# Substitutions in an antibody Fv against an I36 family peptidase inhibitor

Target, peptidase inhibitor family I36 from Actinomycetes: MASLAIPACASGWLCLWEDANGGGRRLIFQSEGWQSLVPYGFERKTSSWRNNQPCSDAAILGDGAGGVLNLGDCAYGASMGSWDNRAVDVGA

Starting Fv, numbered sequentially along each chain: VH: EVQLVESGGGLVQPGGSLRLSCAASGFTIKGQNMNWVRQAPGKGLEWVANIKFFGDRTYYVDSVRGRFTISRDNAKNSLYLQMNSLRAEDTAVYYCARDERRKKKLYLLYIDYWGQGTLVTVSS VL: DIQMTQSPSTLSASVGDRVTITCRASQSIYSVLAWYQQKPRKAPKLLIYKASTLQSGVPSRFSGSGSGTEFTLTISSLQPDDFATYYCQQDYETPQTFGGGTKVEIK

A model of the two together, with the target as the first chain:
């Protein structure tokens, strides 16, 4: 059986998923700047991510209370530990 | 030339208050995440607080939450740390520190510039 | 909170030696790690960010490697100017935390 593939995320985009391992609903971001996940119905839903922006472009999730998670450039987080279902903001 | 100059340190009794200031030059603090980091004498570095470029969001290490307030004045290009209810364990050199922010990367968070520090001594 | 454990706490080395300092994170921080150098009574100075990227103006004898939970700082040929304490820092999640430091002493 082939190894687990990294979930698809188009070049230049940040991808967030509702479930671990790139499962469930996917939300994608390309725009710079800070924005809420609420309009997308994605607040406290993110369980995995892939930052496929250019490899100098980090992304950040915020929990609305001053906590921050730094999504390293050119990286994939198949699960999120203590940040599972916690993010309410994103900066791509 | 980027410079950060802290002031306001000194000797204070337990339970007292101090306000630290950090004057920035060579850049504008409005667009930056700014930090306070402290170092107790002979000890390692401890991150204390930051204020984010977006929305004046702040975060504090648990040992100072409720006692310290980080703030900035963009017009004066200055960062502040109001320290209340000081304890002996708050004795340290306090550094003002800037996170690196590249043109496209609004939130690269590695500290690229530090001030020289200001000493706070909390003692009877 | 993410704990950062540095080793060794102190090391003694001669000019010209290869020096390796390690830093371990209590959970994966991917490559979101920085190294700082601090000389006595001076502020820290950024050496390396993103685990392996050399900050502008830092001598090429400094290098960093690692990802996940284990990271190293290497000085390929120790110079008298490298006599200092070195700290790692994770900036993956708030609160940002530092390792306990490694003091490099020149014999």
């Amino acid at each position: 059986m082939a190894s687990l593939a990294i979930p698809a995320c188009a070049s230049g985009w940040l991808c967030l998923w509702e479930d671990a391992n790139g499962g469930g609903r996917r939300l994608i971001f390309q725009s710079e700047g800070w924005q809420s996940l609420v309009p997308y119905g994605f607040e406290r839903k993110t369980s995995s991510w892939r930052n496929n922006q250019p490899c100098s472009d980090a992304a950040i999730l915020g929990d609305g209370a001053g906590g921050v998670l730094n999504l390293g450039d050119c990286a994939y987080g198949a699960s999120m530990g203590s940040w599972d279902n916690r993010a309410v903001d994103v900066g791509a | 030339e980027v410079q950060l100059v802290e002031s306001g340190g000194g000797l204070v009794q337990p339970g007292g208050s101090l306000r630290l200031s950090c004057a920035a030059s060579g850049f504008t603090i409005k667009g930056q995440n700014m930090n306070w980091v402290r170092q107790a004498p002979g000890k390692g570095l401890e991150w204390v607080a930051n204020i984010k470029f977006f929305g004046d969001r702040t975060y504090y290490v648990d040992s100072v939450r409720g006692r310290f307030t980080i703030s900035r004045d963009n017009a004066k290009n200055s960062l502040y740390l109001q320290m209340n209810s000081l304890r002996a364990e708050d004795t340290a050199v306090y550094y003002c520190a800037r996170d690196e922010r590249r043109k496209k990367k609004l939130y690269l968070l590695y500290i690229d510039y530090w001030g020289q520090g200001t000493l706070v001594t909390v003692s009877s | 909170d993410i704990q950062m454990t540095q080793s060794p706490s102190t090391l003694s080395a001669s000019v010209g030696d290869r020096v390796t300092i390690t830093c371990r994170a209590s959970q994966s921080i991917y490559s979101v790690l920085a190294w700082y150098q601090q000389k006595p009574r001076k502020a820290p100075k950024l050496l390396i960010y993103k685990a392996s990227t050399l900050q502008s103006g830092v001598p090429s004898r400094f290098s960093g490697s690692g990802s996940g939970t284990e990271f190293t700082l290497t000085i390929s040929s120790l110079q008298p100017d490298d006599f200092a304490t070195y700290y790692c820092q994770q900036d993956y999640e708030t609160p940002q935390t530092f390792g306990g430091g490694t003091k490099v002493e020149i014999k």

All structures and binding outcomes described here were computed, and none was measured in an experiment.

## CDR-H2, CDR-L1 and neighbouring loops

The first mutant combined VH Phe54Lys and Leu106Trp with VL Tyr30Pro and Tyr92Gly, and was predicted to bind more weakly than its parent, the starting Fv. It could not be placed reliably on the target. Lost aromatic packing was a likely cause: VH Phe54 had rested on target Trp34, VL Tyr30 on target Trp49 and Gly77, and VL Tyr92 on target Leu69 and Asn70.

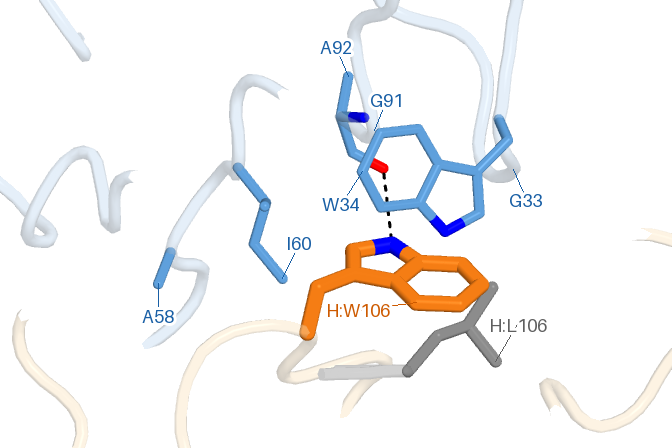
VH Leu106Trp, with the old side chain gray, the new one orange, and target residues including Gly33, Trp34 and Ile60 blue. Only one of the repeated predictions is pictured each time, with dashes for its possible hydrogen bonds; some don't hold up in repeat predictions, and the text doesn't count them.

With VH Lys52Arg, Phe54Tyr and Leu108His plus VL Tyr30His, the modelled interaction got much stronger, and this mutant became the parent. VH Arg52 and Tyr54 kept their predecessors' contacts with target Val68 and Trp34, VL His30 held target Trp49 but not Gly77, and VH His108 had no lasting partner. VH Lys104 and VL Val32 loosened their contacts. Charge and ring packing were conserved, but the contacts did not explain the gain.

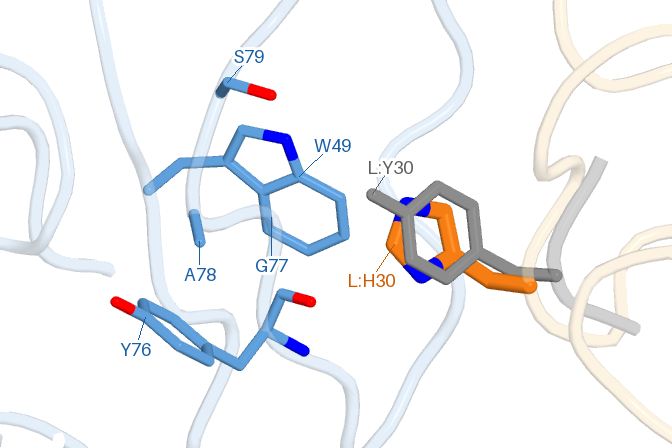
VL Tyr30His beside target Trp49 and Gly77.

## CDR-H3 and CDR-L3, with partners in other loops

VH Lys103Gly and Lys104Glu left predicted binding essentially unchanged, and the parent was kept. VH Lys103 had lacked a stable contact, and Lys104 had only grazed target Glu32. Both replacements brushed target Asp57, the glycine also reaching Ser56, so little seemed to be lost or gained.

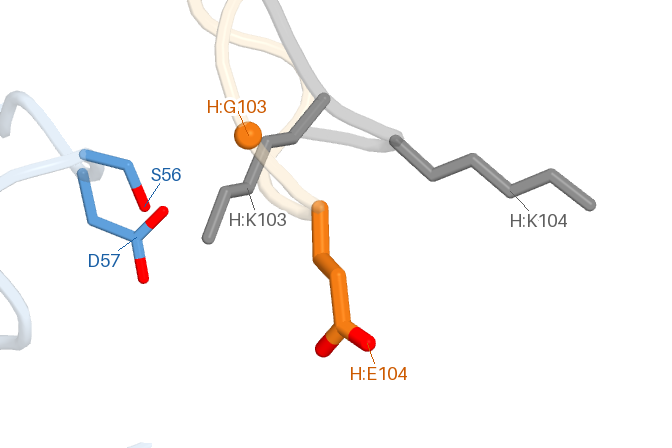
VH Lys103Gly and Lys104Glu near target Ser56 and Asp57.

Pairing VH Tyr54Leu with VL Asp91His made the modelled interaction much weaker. No dependable pose emerged. In the parent, VH Tyr54 lay against target Trp34 and the VL Asp91 backbone hydrogen-bonded to target Asn70. Leucine may have been a poor substitute for the ring, or histidine may have displaced that backbone.

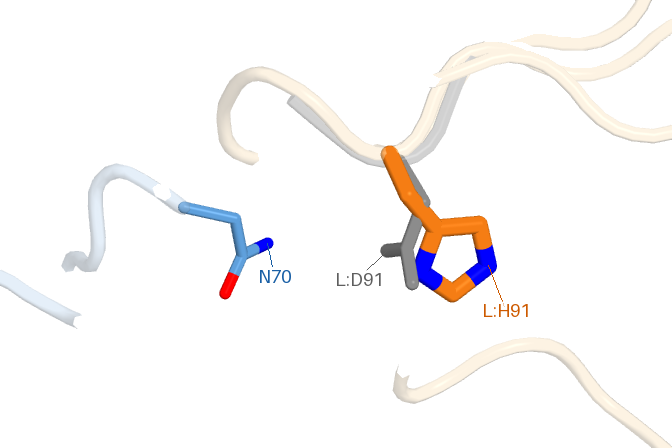
VL Asp91His laid onto the parent's pose, with target Asn70.

A mutant carrying VH Lys105Val and Tyr107Met with VL Glu93His was predicted to bind far more weakly. Its position on the target was uncertain. VH Lys105 had formed a salt bridge with target Asp57 and a hydrogen bond to the target Ala92 backbone, neither of which a valine side chain can make. VH Tyr107 had covered target Ile60, Gly91 and Ala92, probably better than a narrow methionine could.

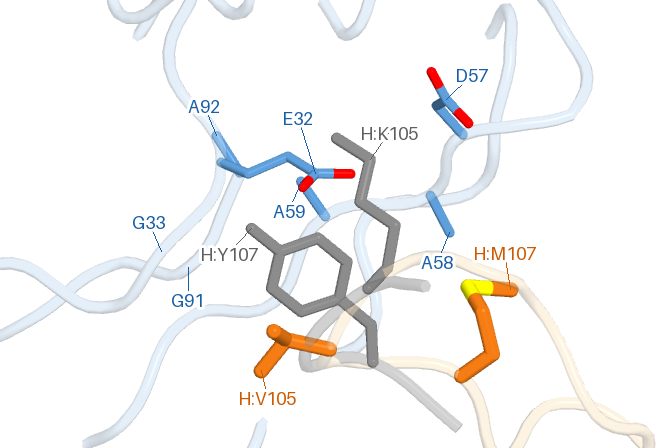
VH Tyr107Met and Lys105Val near target Asp57, Gly91 and Ala92.

VH Tyr107Arg with VL Tyr92Thr and Glu93Ser also weakened the modelled interaction greatly, leaving no trustworthy pose. The substitutions took one ring off target Ile60 and another off target Leu69. A charged arginine and a short threonine were probably ill suited to these nonpolar surfaces.

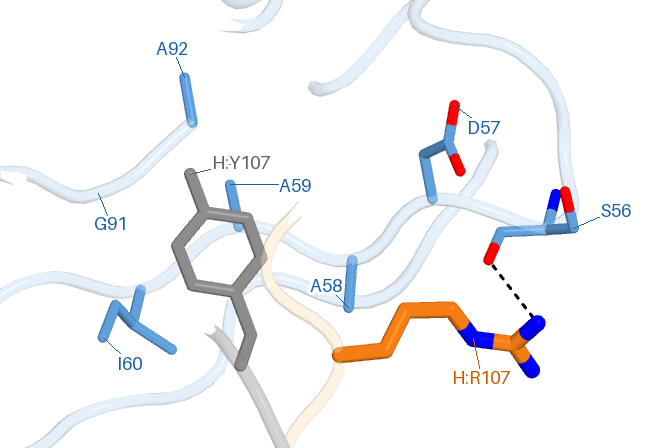
VH Tyr107Arg with target Ile60, Gly91 and Ala92.

After VH Arg52Pro and Tyr59Val with VL Tyr92Phe, predicted binding was far weaker. The new contacts could not be established. VH Arg52 had leaned on target Val68, and VH Tyr59 on target Gly66 and Gly67, where exposed backbone suits a flat ring. The VL substitution removed only a hydroxyl, but its effect could not be separated from the others.

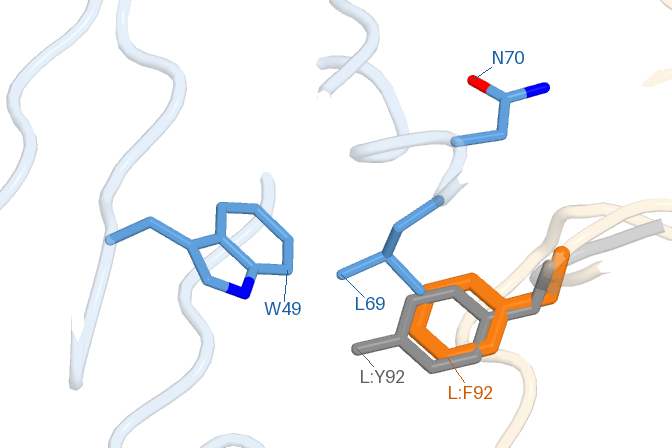
VL Tyr92Phe beside target Trp49, Leu69 and Asn70.

The modelled interaction got weaker with VH Arg52Lys, Tyr54Glu and Leu109Tyr. VH Lys52 now only skimmed target Val68, and Glu54 only skimmed target Gly33 and Trp34, although VH Arg57 gained packing against that tryptophan. VH Tyr109 met target Asn70 as leucine had. The looser contacts at VH 52 and 54 offered a plausible explanation.

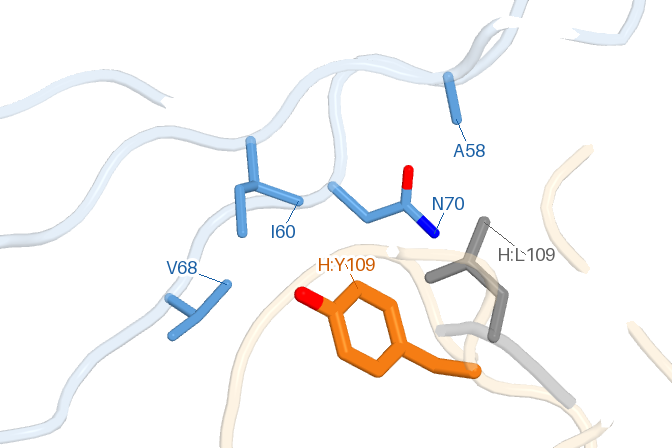
VH Leu109Tyr among target Ile60, Val68 and Asn70.

## Around target Trp49

VH Arg52Gly, together with VL His30Tyr, Asp91Asn and Glu93Ile, gave a mutant predicted to bind much more weakly. It had no well-defined pose. Glycine removed the side chain that had met target Val68, while tyrosine put a larger ring where VL His30 had met target Trp49. No single substitution could be blamed.

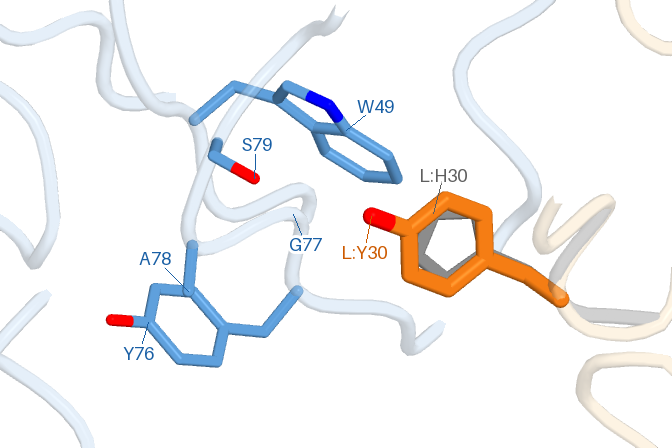
VL His30Tyr near target Trp49 and Gly77.

VL His30Tyr was next combined with VL Glu93Ser and VH Leu106Gln, and the modelled interaction again became far weaker, with no reliable placement. Of the replaced residues, only VL His30 had packed firmly, against target Trp49. This hinted that histidine suited the site better than tyrosine, though no mutant tested that alone.

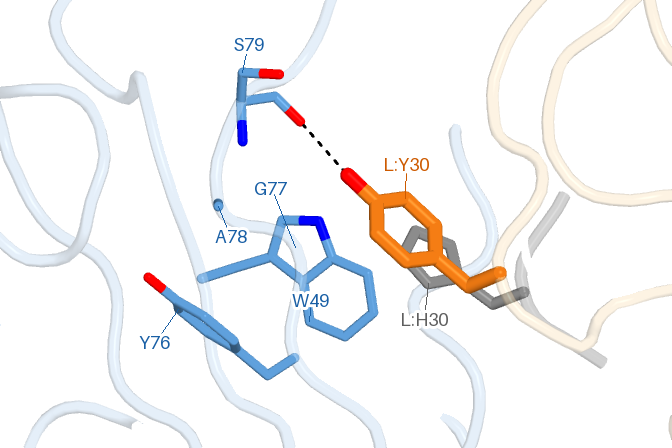
VL His30Tyr with target Trp49 and the stretch from Tyr76 to Ser79.

## Along target Ile60 to Asn70

The VH Thr58Leu and Tyr107Thr mutant was predicted to bind more weakly. At VH 58, either residue made only glancing contact with target Ala65 and Gly66. VH Thr107, however, lost the tyrosine's packing on target Ile60, Gly91 and Ala92 and merely brushed target Ser56 and Ala58, making the missing ring the likelier cause.

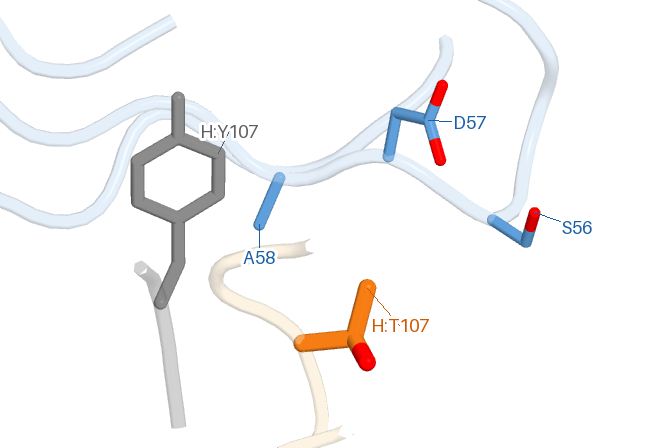
VH Tyr107Thr near target Ser56, Asp57 and Ala58, with the parent laid onto the mutant's pose.

VH Tyr59Phe with VL Glu93Ile made the modelled interaction much weaker. No pose was convincing, and the old contacts did not readily explain so large a loss. Phenylalanine retained a ring for target Gly66 and Gly67, and VL Glu93 had only grazed target Val68, Leu69, Ser82 and Trp83. Either the missing hydroxyl or isoleucine's branching close to the backbone might have mattered.

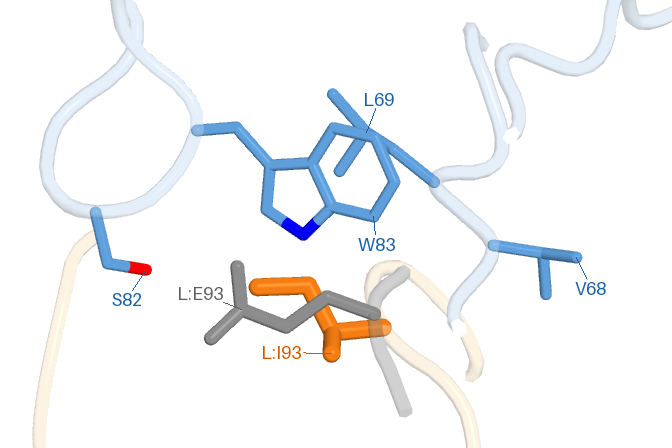
VL Glu93Ile with target Val68, Leu69, Ser82 and Trp83.

Far weaker binding was also predicted for VH Lys103Arg and Leu109Phe with VL Val32Asn and Glu93Ile. The complex could not be modelled with confidence. VH Leu109 had rested on target Asn70, with VL Val32 lightly touching the same residue, so crowding there was possible. VL Ile93, shared with the previous mutant, was another suspect.

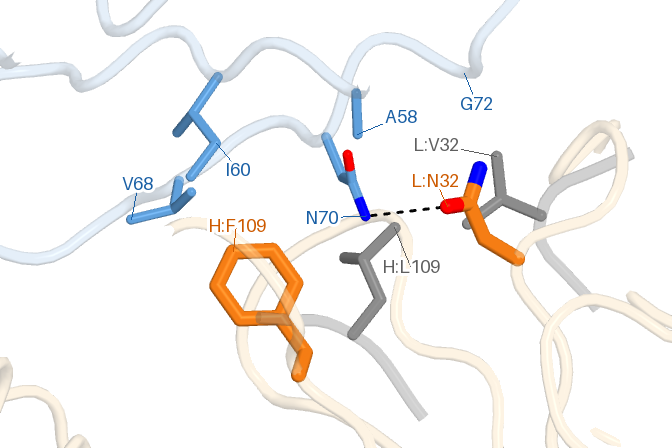
VH Leu109Phe and VL Val32Asn around target Val68, Asn70 and Gly72.

Introducing VH Tyr54Leu and Lys105Gly with VL Tyr92Trp sharply weakened the modelled interaction and left the pose unresolved. The VH substitutions removed the ring on target Trp34 and the charge paired with target Asp57. Tryptophan may also have disturbed the backbone hydrogen bond between VL 92 and target Asn70.

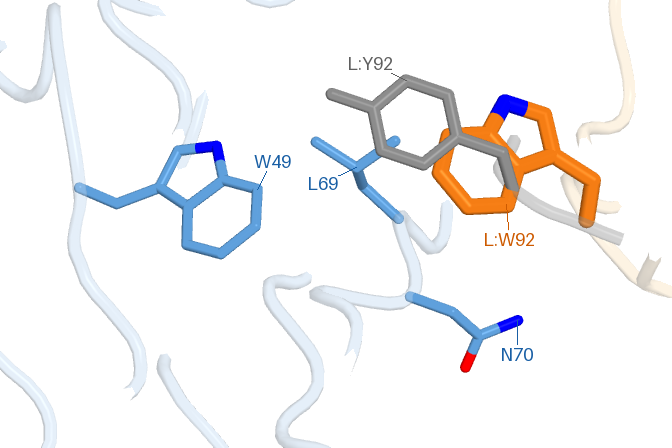
VL Tyr92Trp beside target Trp49, Leu69 and Asn70.

The mutant with VH Arg101Lys and VL Glu93Met was predicted to bind more tightly and became the parent. Neither residue at VH 101 engaged the target steadily, whereas VL Met93 packed against target Leu69 and Trp83, which glutamate had only skimmed. A flexible, unbranched nonpolar chain probably suited this patch. Histidine, serine and isoleucine here had appeared only in mutants with much weaker predicted binding, although, like methionine, none was tested alone.

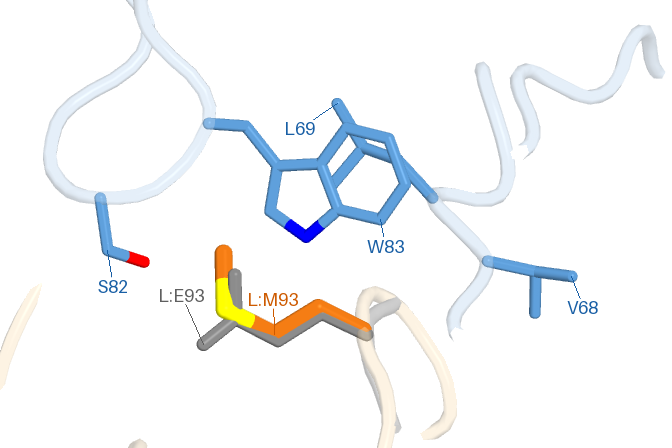
VL Glu93Met with target Leu69, Ser82 and Trp83.

## Around target Asn70 and Asp73

Against this parent, VH Leu106Asp and Leu109Phe made the modelled interaction weaker. VH Leu106 had been resting on target Gly33, and aspartate lost that contact, perhaps because its charge suited neither the surface nor nearby target Glu32. VH Phe109 kept leucine's contact with target Asn70.

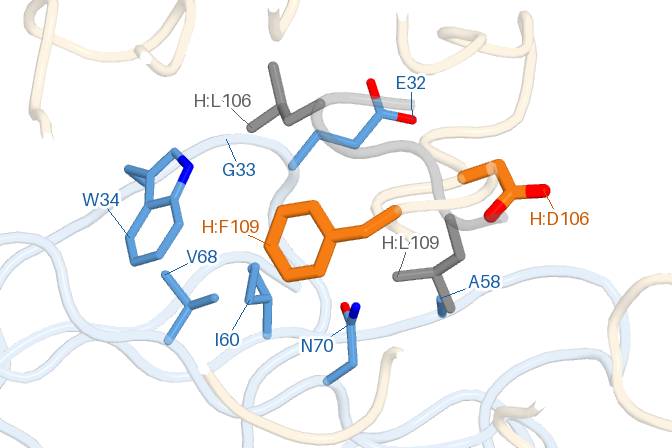
VH Leu109Phe and Leu106Asp with target Glu32, Gly33 and Asn70.

When VH Leu109Phe was instead paired with VL Lys50Thr, predicted binding was again weaker. The phenylalanine still met target Asn70, but the salt bridge from VL Lys50 to target Asp73 gave way to a faint touch. That loss was a plausible cause, though the phenylalanine common to both mutants could have contributed.

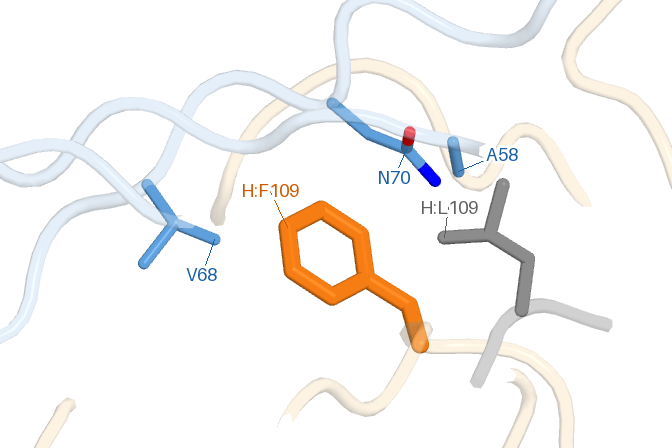
VH Leu109Phe near target Ala58, Val68 and Asn70.

With VH Gly31Asn and VL Val32Ser and Thr53Ser, the modelled interaction got stronger, and all three were kept. VH 31 and VL 53 had no persistent target contact before or after, and VL Ser32 brushed target Asn70 and Gly72 as valine had. VH Leu109 shifted its packing from target Asn70 to Val68. The smaller serine may have let the interface settle differently, but the contacts did not establish a cause.

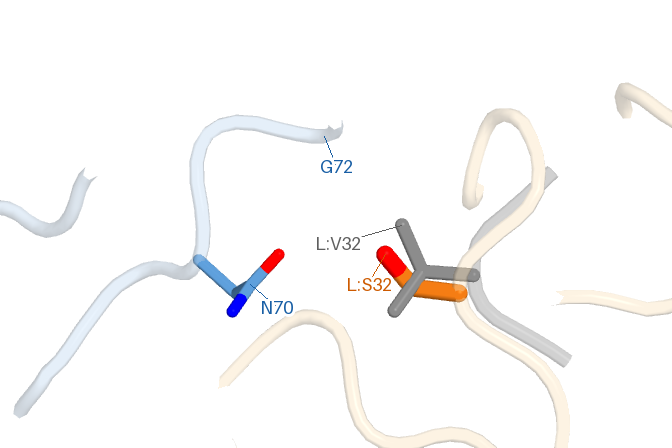
VL Val32Ser beside target Asn70 and Gly72.

## The whole interface

That last mutant was the best overall, predicted to bind far more tightly than the starting Fv, with a confidently modelled interface. It carried VH Gly31Asn, Lys52Arg, Phe54Tyr, Arg101Lys and Leu108His, and VL Tyr30His, Val32Ser, Thr53Ser and Glu93Met.

Final Fv: VH: EVQLVESGGGLVQPGGSLRLSCAASGFTIKNQNMNWVRQAPGKGLEWVANIRFYGDRTYYVDSVRGRFTISRDNAKNSLYLQMNSLRAEDTAVYYCARDEKRKKKLYHLYIDYWGQGTLVTVSS VL: DIQMTQSPSTLSASVGDRVTITCRASQSIHSSLAWYQQKPRKAPKLLIYKASSLQSGVPSRFSGSGSGTEFTLTISSLQPDDFATYYCQQDYMTPQTFGGGTKVEIK

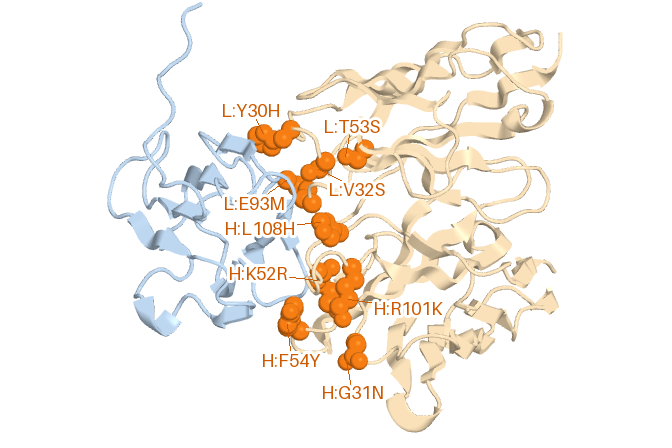
The final complex, with the target pale blue, the binder pale orange and side chains that differ from the start as orange spheres.

The predictions favored a binder whose CDR-L3 paired with the target strand from Val68 to Asn70, through backbone hydrogen bonds from VL Tyr92 and Thr94. Alongside these, they favored tyrosine at VL 92 over target Leu69 and a flexible nonpolar side chain at VL 93 reaching target Leu69 and Trp83. Rings carried much of the remaining interface: VH Tyr107 on target Ala58 to Ile60, Gly91 and Ala92, VH Tyr54 on target Trp34, VH Tyr59 on target Gly66 and Gly67, and VL His30 on target Trp49 and Ala75. The long VH Arg52 and aliphatic VH Leu109 covered target Val68.

Positive side chains matched the target's aspartates in the models, with VH Arg57 at target Asp89, VL Lys50 at target Asp73, and VH Lys105 at target Asp57. VH Lys103 also reached target Asp57 in the final complex, although it had seemed dispensable earlier.

The predictions disfavored mutants that replaced the contacting rings with non-aromatic residues or removed the charge at VH 105 or VL 50. They also went against those with a polar residue at VH 106, an aromatic one at VH 109 or isoleucine at VL 93. Because every mutant combined substitutions, each of these preferences remained an inference.